# Design review: an antibody Fv against an HxlR-family regulator

The starting design is an antibody Fv modelled against an HxlR-family transcriptional regulator from Acidobacteriaceae, with both VH and VL touching the target. All structures and binding outcomes here are computed, not measured.

Target: MGVSKKEISPCPIDVTLSVIDGRWKGTILWRLLDGPMRTNELRKSIPEITERMLLRHLREMTGAGILERHQEQGLPLKVHYSITPYGLTLVPVLDALCTWGREHLKRDLAT

Starting design: VH: EVQLVESGGGLVQPGGSLRLSCAASGFTFSSYRMSWVRQAPGKGPEWVANIDHLGILIHYVDSVKGRFTISRDNAKNSLYLQMNSLRAEDTAVYYCARNKKPGVDGMYWGQGTLVTVSS VL: DIQMTQSPSSLSASVGDRVTVTCRASEFIFDELNWYQQKPGKAPKVLIYAADKLQSGVPSRFSGSGSGTDFTLTISSLQPEDFATYYCQQYLPFKSTFGQGTKLEIK

Residues are numbered sequentially along each chain, not by an antibody scheme. VH R33, H53 and K101 gather around target L33 to P36, where a helix runs into a loop. VH I56 and L57 cover a hydrophobic patch formed by target P85, L88 and V91. VL P93 and F94 lie across target W30, L33, V91 and D95, and VL E32 pairs with target R31.

Each step mutates the parent, meaning the best design so far.

## 1. VH R33Y and H53M

VH R33, in CDR-H1, forms a salt bridge with target D34 and hydrogen-bonds to the L33 backbone. VH H53, in CDR-H2, rests on target G35 and P36. Versus the parent, this variant is probably a far weaker binder, and it is dropped.

No reliable bound arrangement emerges. Losing the arginine's polar anchoring is a plausible cause, although the mutations are not separated.

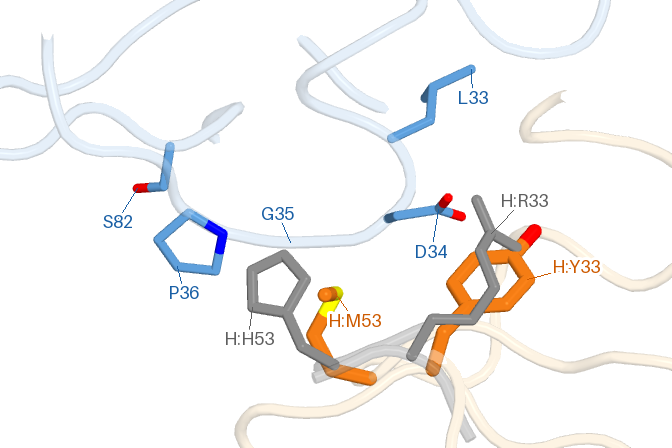
VH R33Y and H53M near target L33 to P36, with old side chains gray, new ones orange and target residues blue. Dashes in these pictures mark polar contacts in a single prediction; some don't hold up in repeat predictions, and the text doesn't count them.

## 2. VH K100V

VH K100, in CDR-H3, only grazes target D34. K100V, compared with the parent, is predicted to enhance affinity and is carried forward.

The valine is just as peripheral, but neighboring VH K101 gains packing against target M37. The benefit may be indirect, arising from how the loop sits.

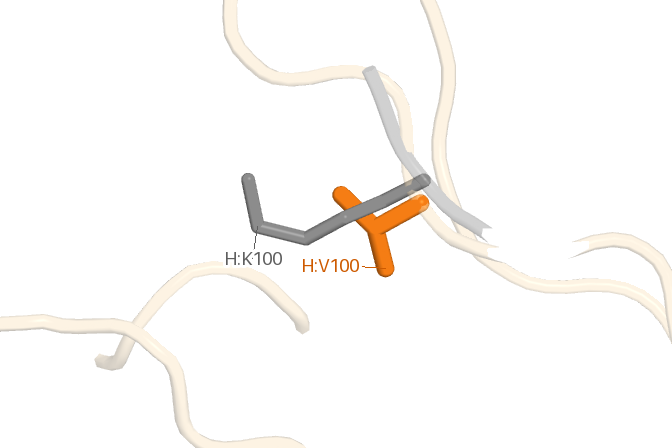
VH K100V, with no target residue close enough to be drawn.

## 3. VH I56L and P102A

VH I56, in CDR-H2, contacts target P85 and L88, while VH P102, in CDR-H3, lies against target D34. The predicted verdict is improved binding, and both mutations are kept.

VH L56 covers the same patch, whereas VH A102 packs against target R31 instead of D34. Removing the proline may let the loop settle differently, but this step alone cannot assign credit.

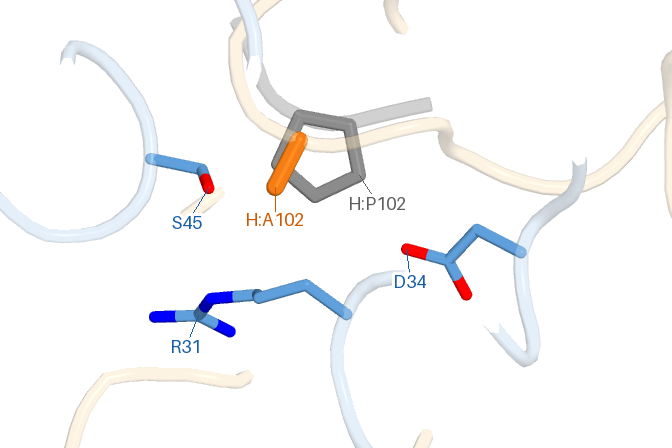
VH P102A beside target R31, D34 and S45.

## 4. VH K101R and VL F94V

VH K101 lies along target D34, G35 and M37 and hydrogen-bonds to the P36 backbone. VL F94, in CDR-L3, contacts target W30, V91 and D95. If these mutations are made, binding is likely to be poorer, so the parent stays.

VH R101 keeps the hydrogen bond but loses target G35. VL V94 loses target W30 and hardly reaches V91 and D95. Elsewhere, VH V104 moves from target E41 to S45, and VL Y91 gains a hydrogen bond to target D34. Lost aromatic packing could explain the decline, though the arginine may contribute.

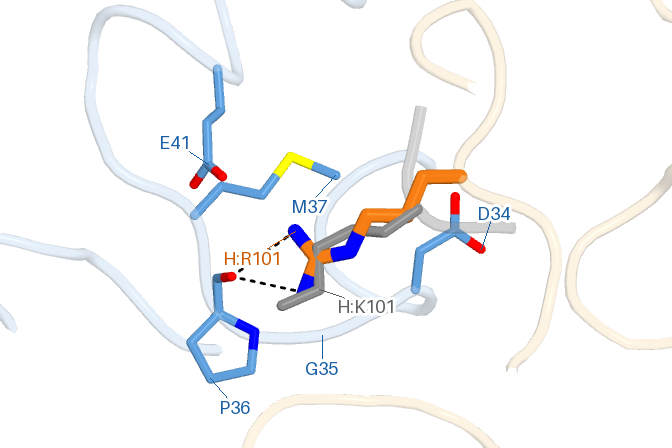
VH K101R with target D34 to M37 and E41.

## 5. VH S31W and L54M

VH S31, in CDR-H1, skims target D34 to P36, and VH L54, in CDR-H2, touches target P85. The computed effect is favorable for binding, and the pair joins the parent.

VH W31 now spreads over target P36, R38 and H80, while VH M54 reaches target I83 and L88 as well as P85. A broad ring and a flexible nonpolar chain both appear to cover underused surface; either or both could supply the gain.

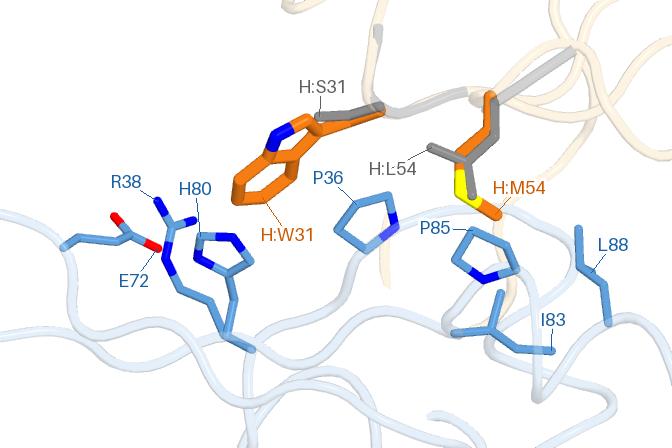
VH S31W and L54M among target P36, R38, H80, I83, P85 and L88.

## 6. VL E32Y

VL E32, in CDR-L1, hydrogen-bonds to target W30 and forms a salt bridge with R31. With E32Y, predicted binding holds steady, and the parent is retained.

The tyrosine packs against target R31 and hydrogen-bonds to it. These contacts seem to compensate for the glutamate's, suggesting that this position need not be charged.

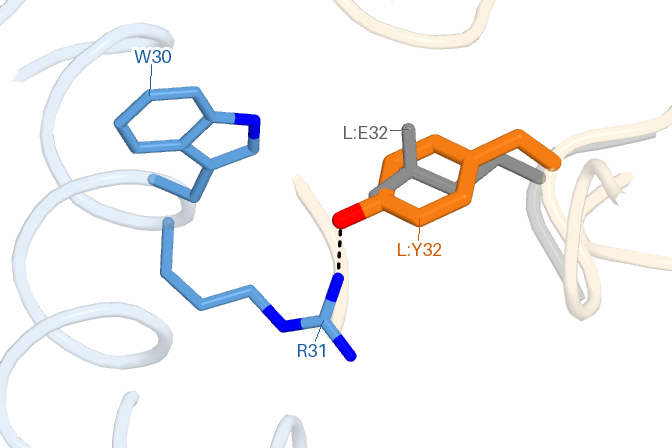
VL E32Y next to target W30 and R31.

## 7. VH V100H and G103L

Both CDR-H3 residues make marginal contact, VH V100 with target D34 and VH G103 with target K44 and S45. Versus the parent, the variant is probably an equally good binder, and it is not adopted.

VH H100 remains marginal, while VH L103 packs against target S45 and P47. The added contact may be worth little, or the two mutations may offset each other.

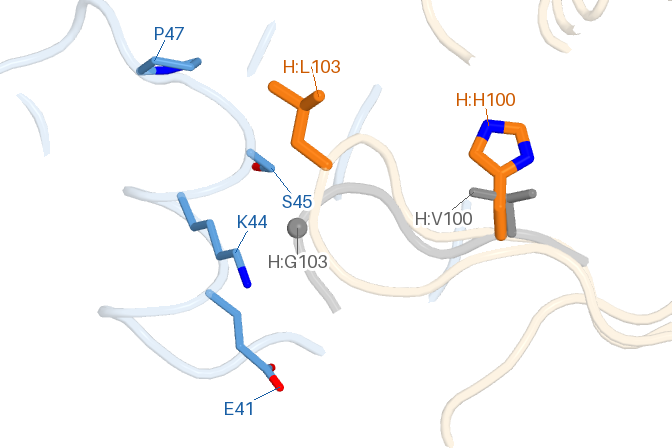
VH G103L and V100H with target E41, K44, S45 and P47.

## 8. VH L56I

This mutation restores the starting residue where VH L56 meets target P85 and L88. Compared with the parent, L56I is predicted to preserve affinity, and leucine stays.

Isoleucine touches the same residues, so the patch appears indifferent to side-chain branching. That points to VH P102A as the likelier source of the gain in step 3, although the background has since changed.

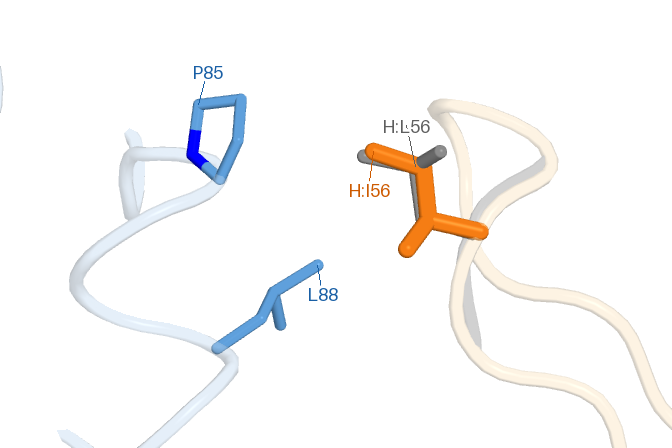
VH L56I against target P85 and L88.

## 9. VH A102N

VH A102 rests against target R31. The modelled verdict on A102N is steady binding, so alanine remains.

Asparagine keeps that contact and adds target S45. The position apparently has room for a somewhat larger, polar side chain without rewarding it.

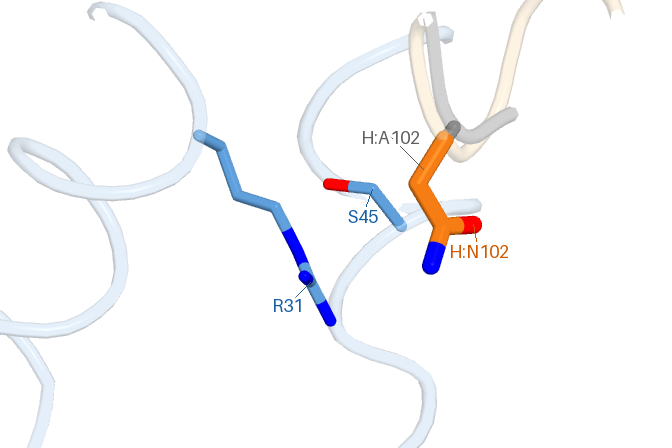
VH A102N near target R31 and S45.

## 10. VH Y32F and VL L92I

VH Y32, in CDR-H1, brushes target D34, and VL L92, in CDR-L3, packs against target W30. If both are mutated, binding is likely to be comparable. Neither change is kept.

VH F32 stays at the margin, and VL I92 retains only slight contact with target W30. Neither the tyrosine hydroxyl nor the leucine's packing seems essential.

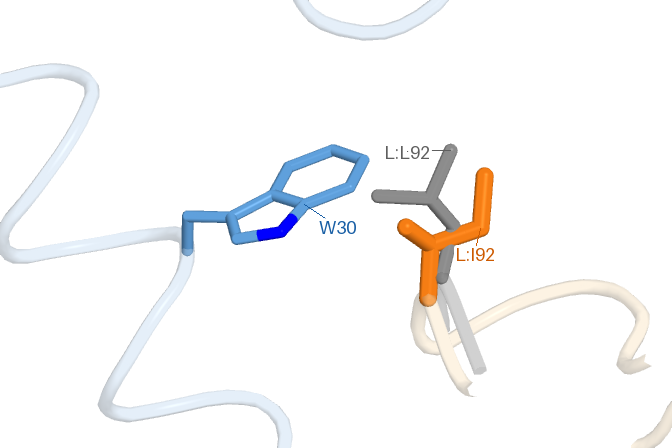
VL L92I beside target W30.

## 11. VH V100N

VH V100 has only glancing contact with target D34. The expected effect of V100N is neutral for binding, and valine stays.

Asparagine is similarly peripheral, and VH K101 loses its packing against target M37. That contact is therefore a doubtful explanation for step 2. Since valine, asparagine and histidine (in a pair) fare alike, removing the lysine may be what matters.

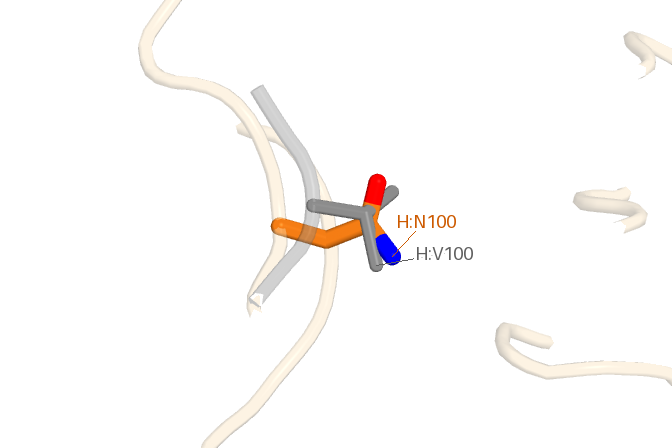
VH V100N, with no target residue within drawing range.

## 12. VH R33Y, L56I and L57I

VH R33 hydrogen-bonds to the target L33 backbone, VH L56 covers target P85 and L88, and VH L57 touches target V91. Predicted binding deteriorates sharply versus the parent, and the set is discarded.

The Fv cannot be placed with confidence. VH L56I is neutral alone, and VH R33Y is shared with step 1, making it the main suspect. Tyrosine lacks arginine's charge and flexible reach, though a cost from VH L57I cannot be excluded.

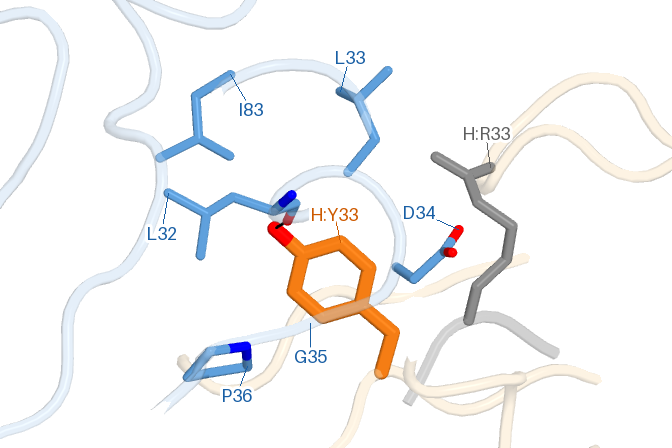
VH R33Y with target L32 to P36 and I83.

## 13. VH L56M

VH L56 sits on target P85 and L88. Versus the parent, the L56M variant probably binds equally well, and the parent is unchanged.

Methionine meets the same residues. This patch seems to need a medium-sized hydrophobic side chain more than a particular shape.

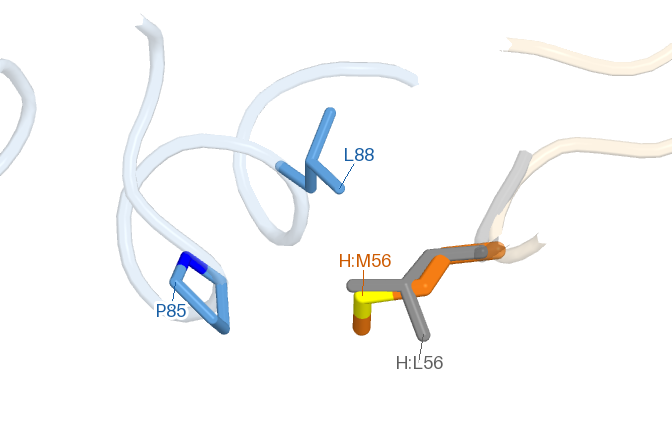
VH L56M alongside target P85 and L88.

## 14. VL F28Y and E32I

In CDR-L1, VL F28 grazes target R102, while VL E32 bonds with target W30 and R31. Compared with the parent, the pair is predicted to reduce affinity and is dropped.

Neither new residue maintains contact with the target, although VH A102 gains a backbone hydrogen bond to target D34. Unlike tyrosine in step 6, isoleucine cannot replace the glutamate's polar interactions. That is the likely cost, but VL F28Y is not tested alone.

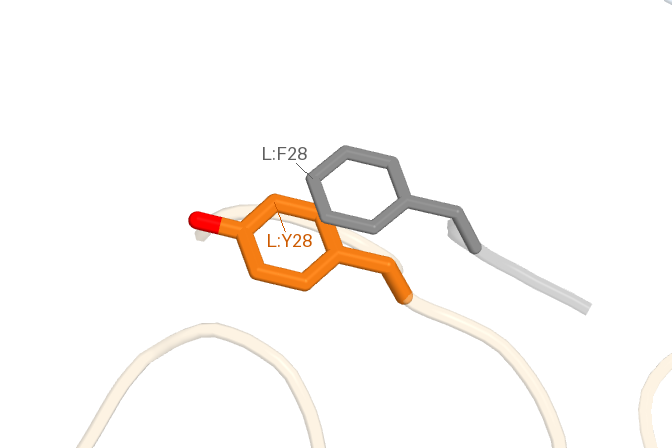
VL F28Y, with no target residue near enough to show.

## 15. VL E32Y, Y91D and L92Q

VL E32 engages target W30 and R31. In CDR-L3, VL Y91 has no persistent target contact, and VL L92 lies against target W30. The predicted verdict is improved binding, and all three are carried forward.

VL Y32 packs against target W30 and hydrogen-bonds to R31, and the unchanged VL D31 gains a salt bridge to that arginine. VL D91 makes no stable contact, and VL Q92 only skims target W30. VL P93 loses target W30, and VL F94 loses target D95.

Because VL E32Y alone is neutral, the gain seems to require at least one CDR-L3 mutation. The loops may rearrange so that the ring covers target W30 while R31 still has an acidic partner.

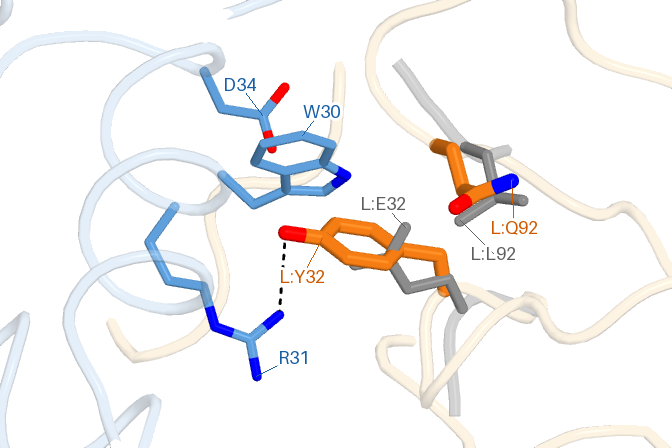
VL E32Y and L92Q around target W30, R31 and D34.

## 16. VH K101R and A102S with VL F94W

VH K101 follows target D34 to M37, VH A102 touches target R31, and VL F94 contacts target W30, L33 and V91. If these mutations are made, binding is likely to be much poorer, so none is kept.

VH R101 retains the bond to the target P36 backbone and adds a salt bridge to E41, but loses G35 and M37. VH S102 still meets target R31, and VL W94 trades target L33 for D95. Bulkier residues may fit less well, but the contacts do not fully explain so large a drop.

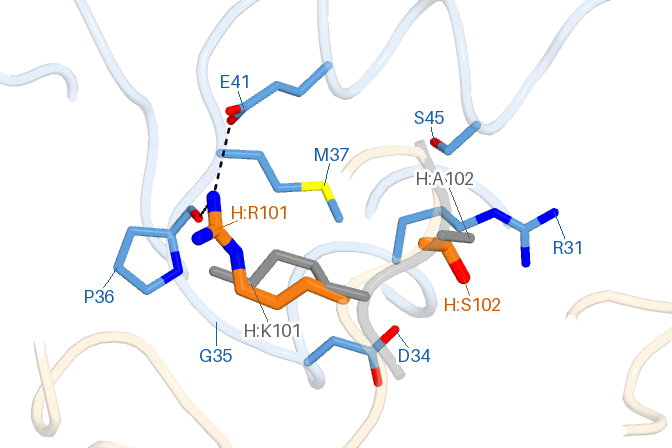
VH K101R and A102S near target R31, D34 to M37, E41 and S45.

## 17. VH L56N and K101I with VL E27Q

VH L56 covers target P85 and L88, and VH K101 lies along the target loop, bonding to the P36 backbone. VL E27, in CDR-L1, forms a salt bridge with target R102. The computed effect is strongly unfavorable for binding, and the parent stands.

VH N56 and nearby VH M54 both lose target P85. VH I101 loses the backbone hydrogen bond and target G35. VL Q27 replaces its salt bridge with a hydrogen bond and packing to target R102. Hydrophobic cover, backbone recognition and charge pairing all suffer, and any could contribute.

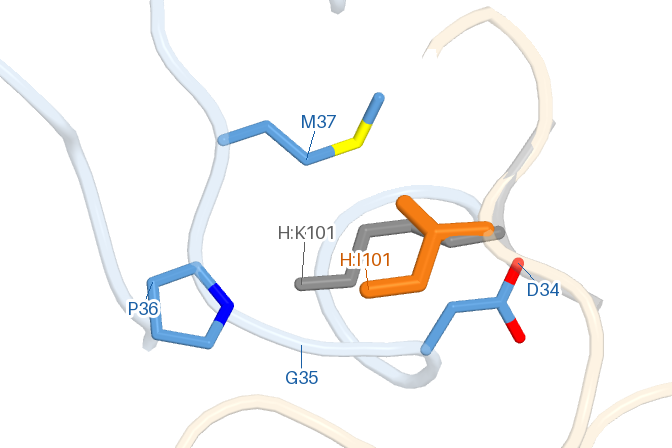
VH K101I beside target D34 to M37.

## The resulting design

The best design is the one from step 15: VH: EVQLVESGGGLVQPGGSLRLSCAASGFTFSWYRMSWVRQAPGKGPEWVANIDHMGLLIHYVDSVKGRFTISRDNAKNSLYLQMNSLRAEDTAVYYCARNVKAGVDGMYWGQGTLVTVSS VL: DIQMTQSPSSLSASVGDRVTVTCRASEFIFDYLNWYQQKPGKAPKVLIYAADKLQSGVPSRFSGSGSGTDFTLTISSLQPEDFATYYCQQDQPFKSTFGQGTKLEIK

It carries VH S31W, L54M, I56L, K100V and P102A, plus VL E32Y, Y91D and L92Q. Its interface is modelled with confidence, and it is predicted to bind far better than the start.

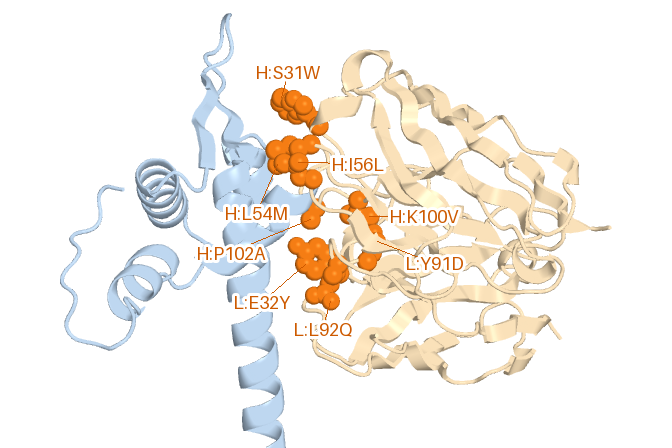
The final complex, with the target pale blue, the binder pale orange and side chains that differ from the start as orange spheres.

## What this target wants

Along target L33 to M37, the predictions favor long, basic side chains that reach the backbone: VH R33, which also pairs with target D34, and VH K101. Beside them, they favor a broad aromatic at VH 31 over target P36, R38 and H80, and hydrophobic residues at VH 54 and 56 over target I83, P85 and L88. Leucine, isoleucine and methionine all serve at VH 56.

On the VL side, the favored arrangement puts F94 against target W30, L33 and V91, with VL Y32 and D31 giving target R31 a hydrogen bond and a salt bridge. VL E27 pairs with target R102. In CDR-H3, valine or asparagine suits VH 100, and alanine or asparagine suits VH 102.

The predictions disfavor lysine at VH 100. They also argue against tyrosine at VH 33, asparagine at VH 56, arginine or isoleucine at VH 101, isoleucine at VL 32, and valine or tryptophan at VL 94, although each of those warnings is inferred from mutations made together.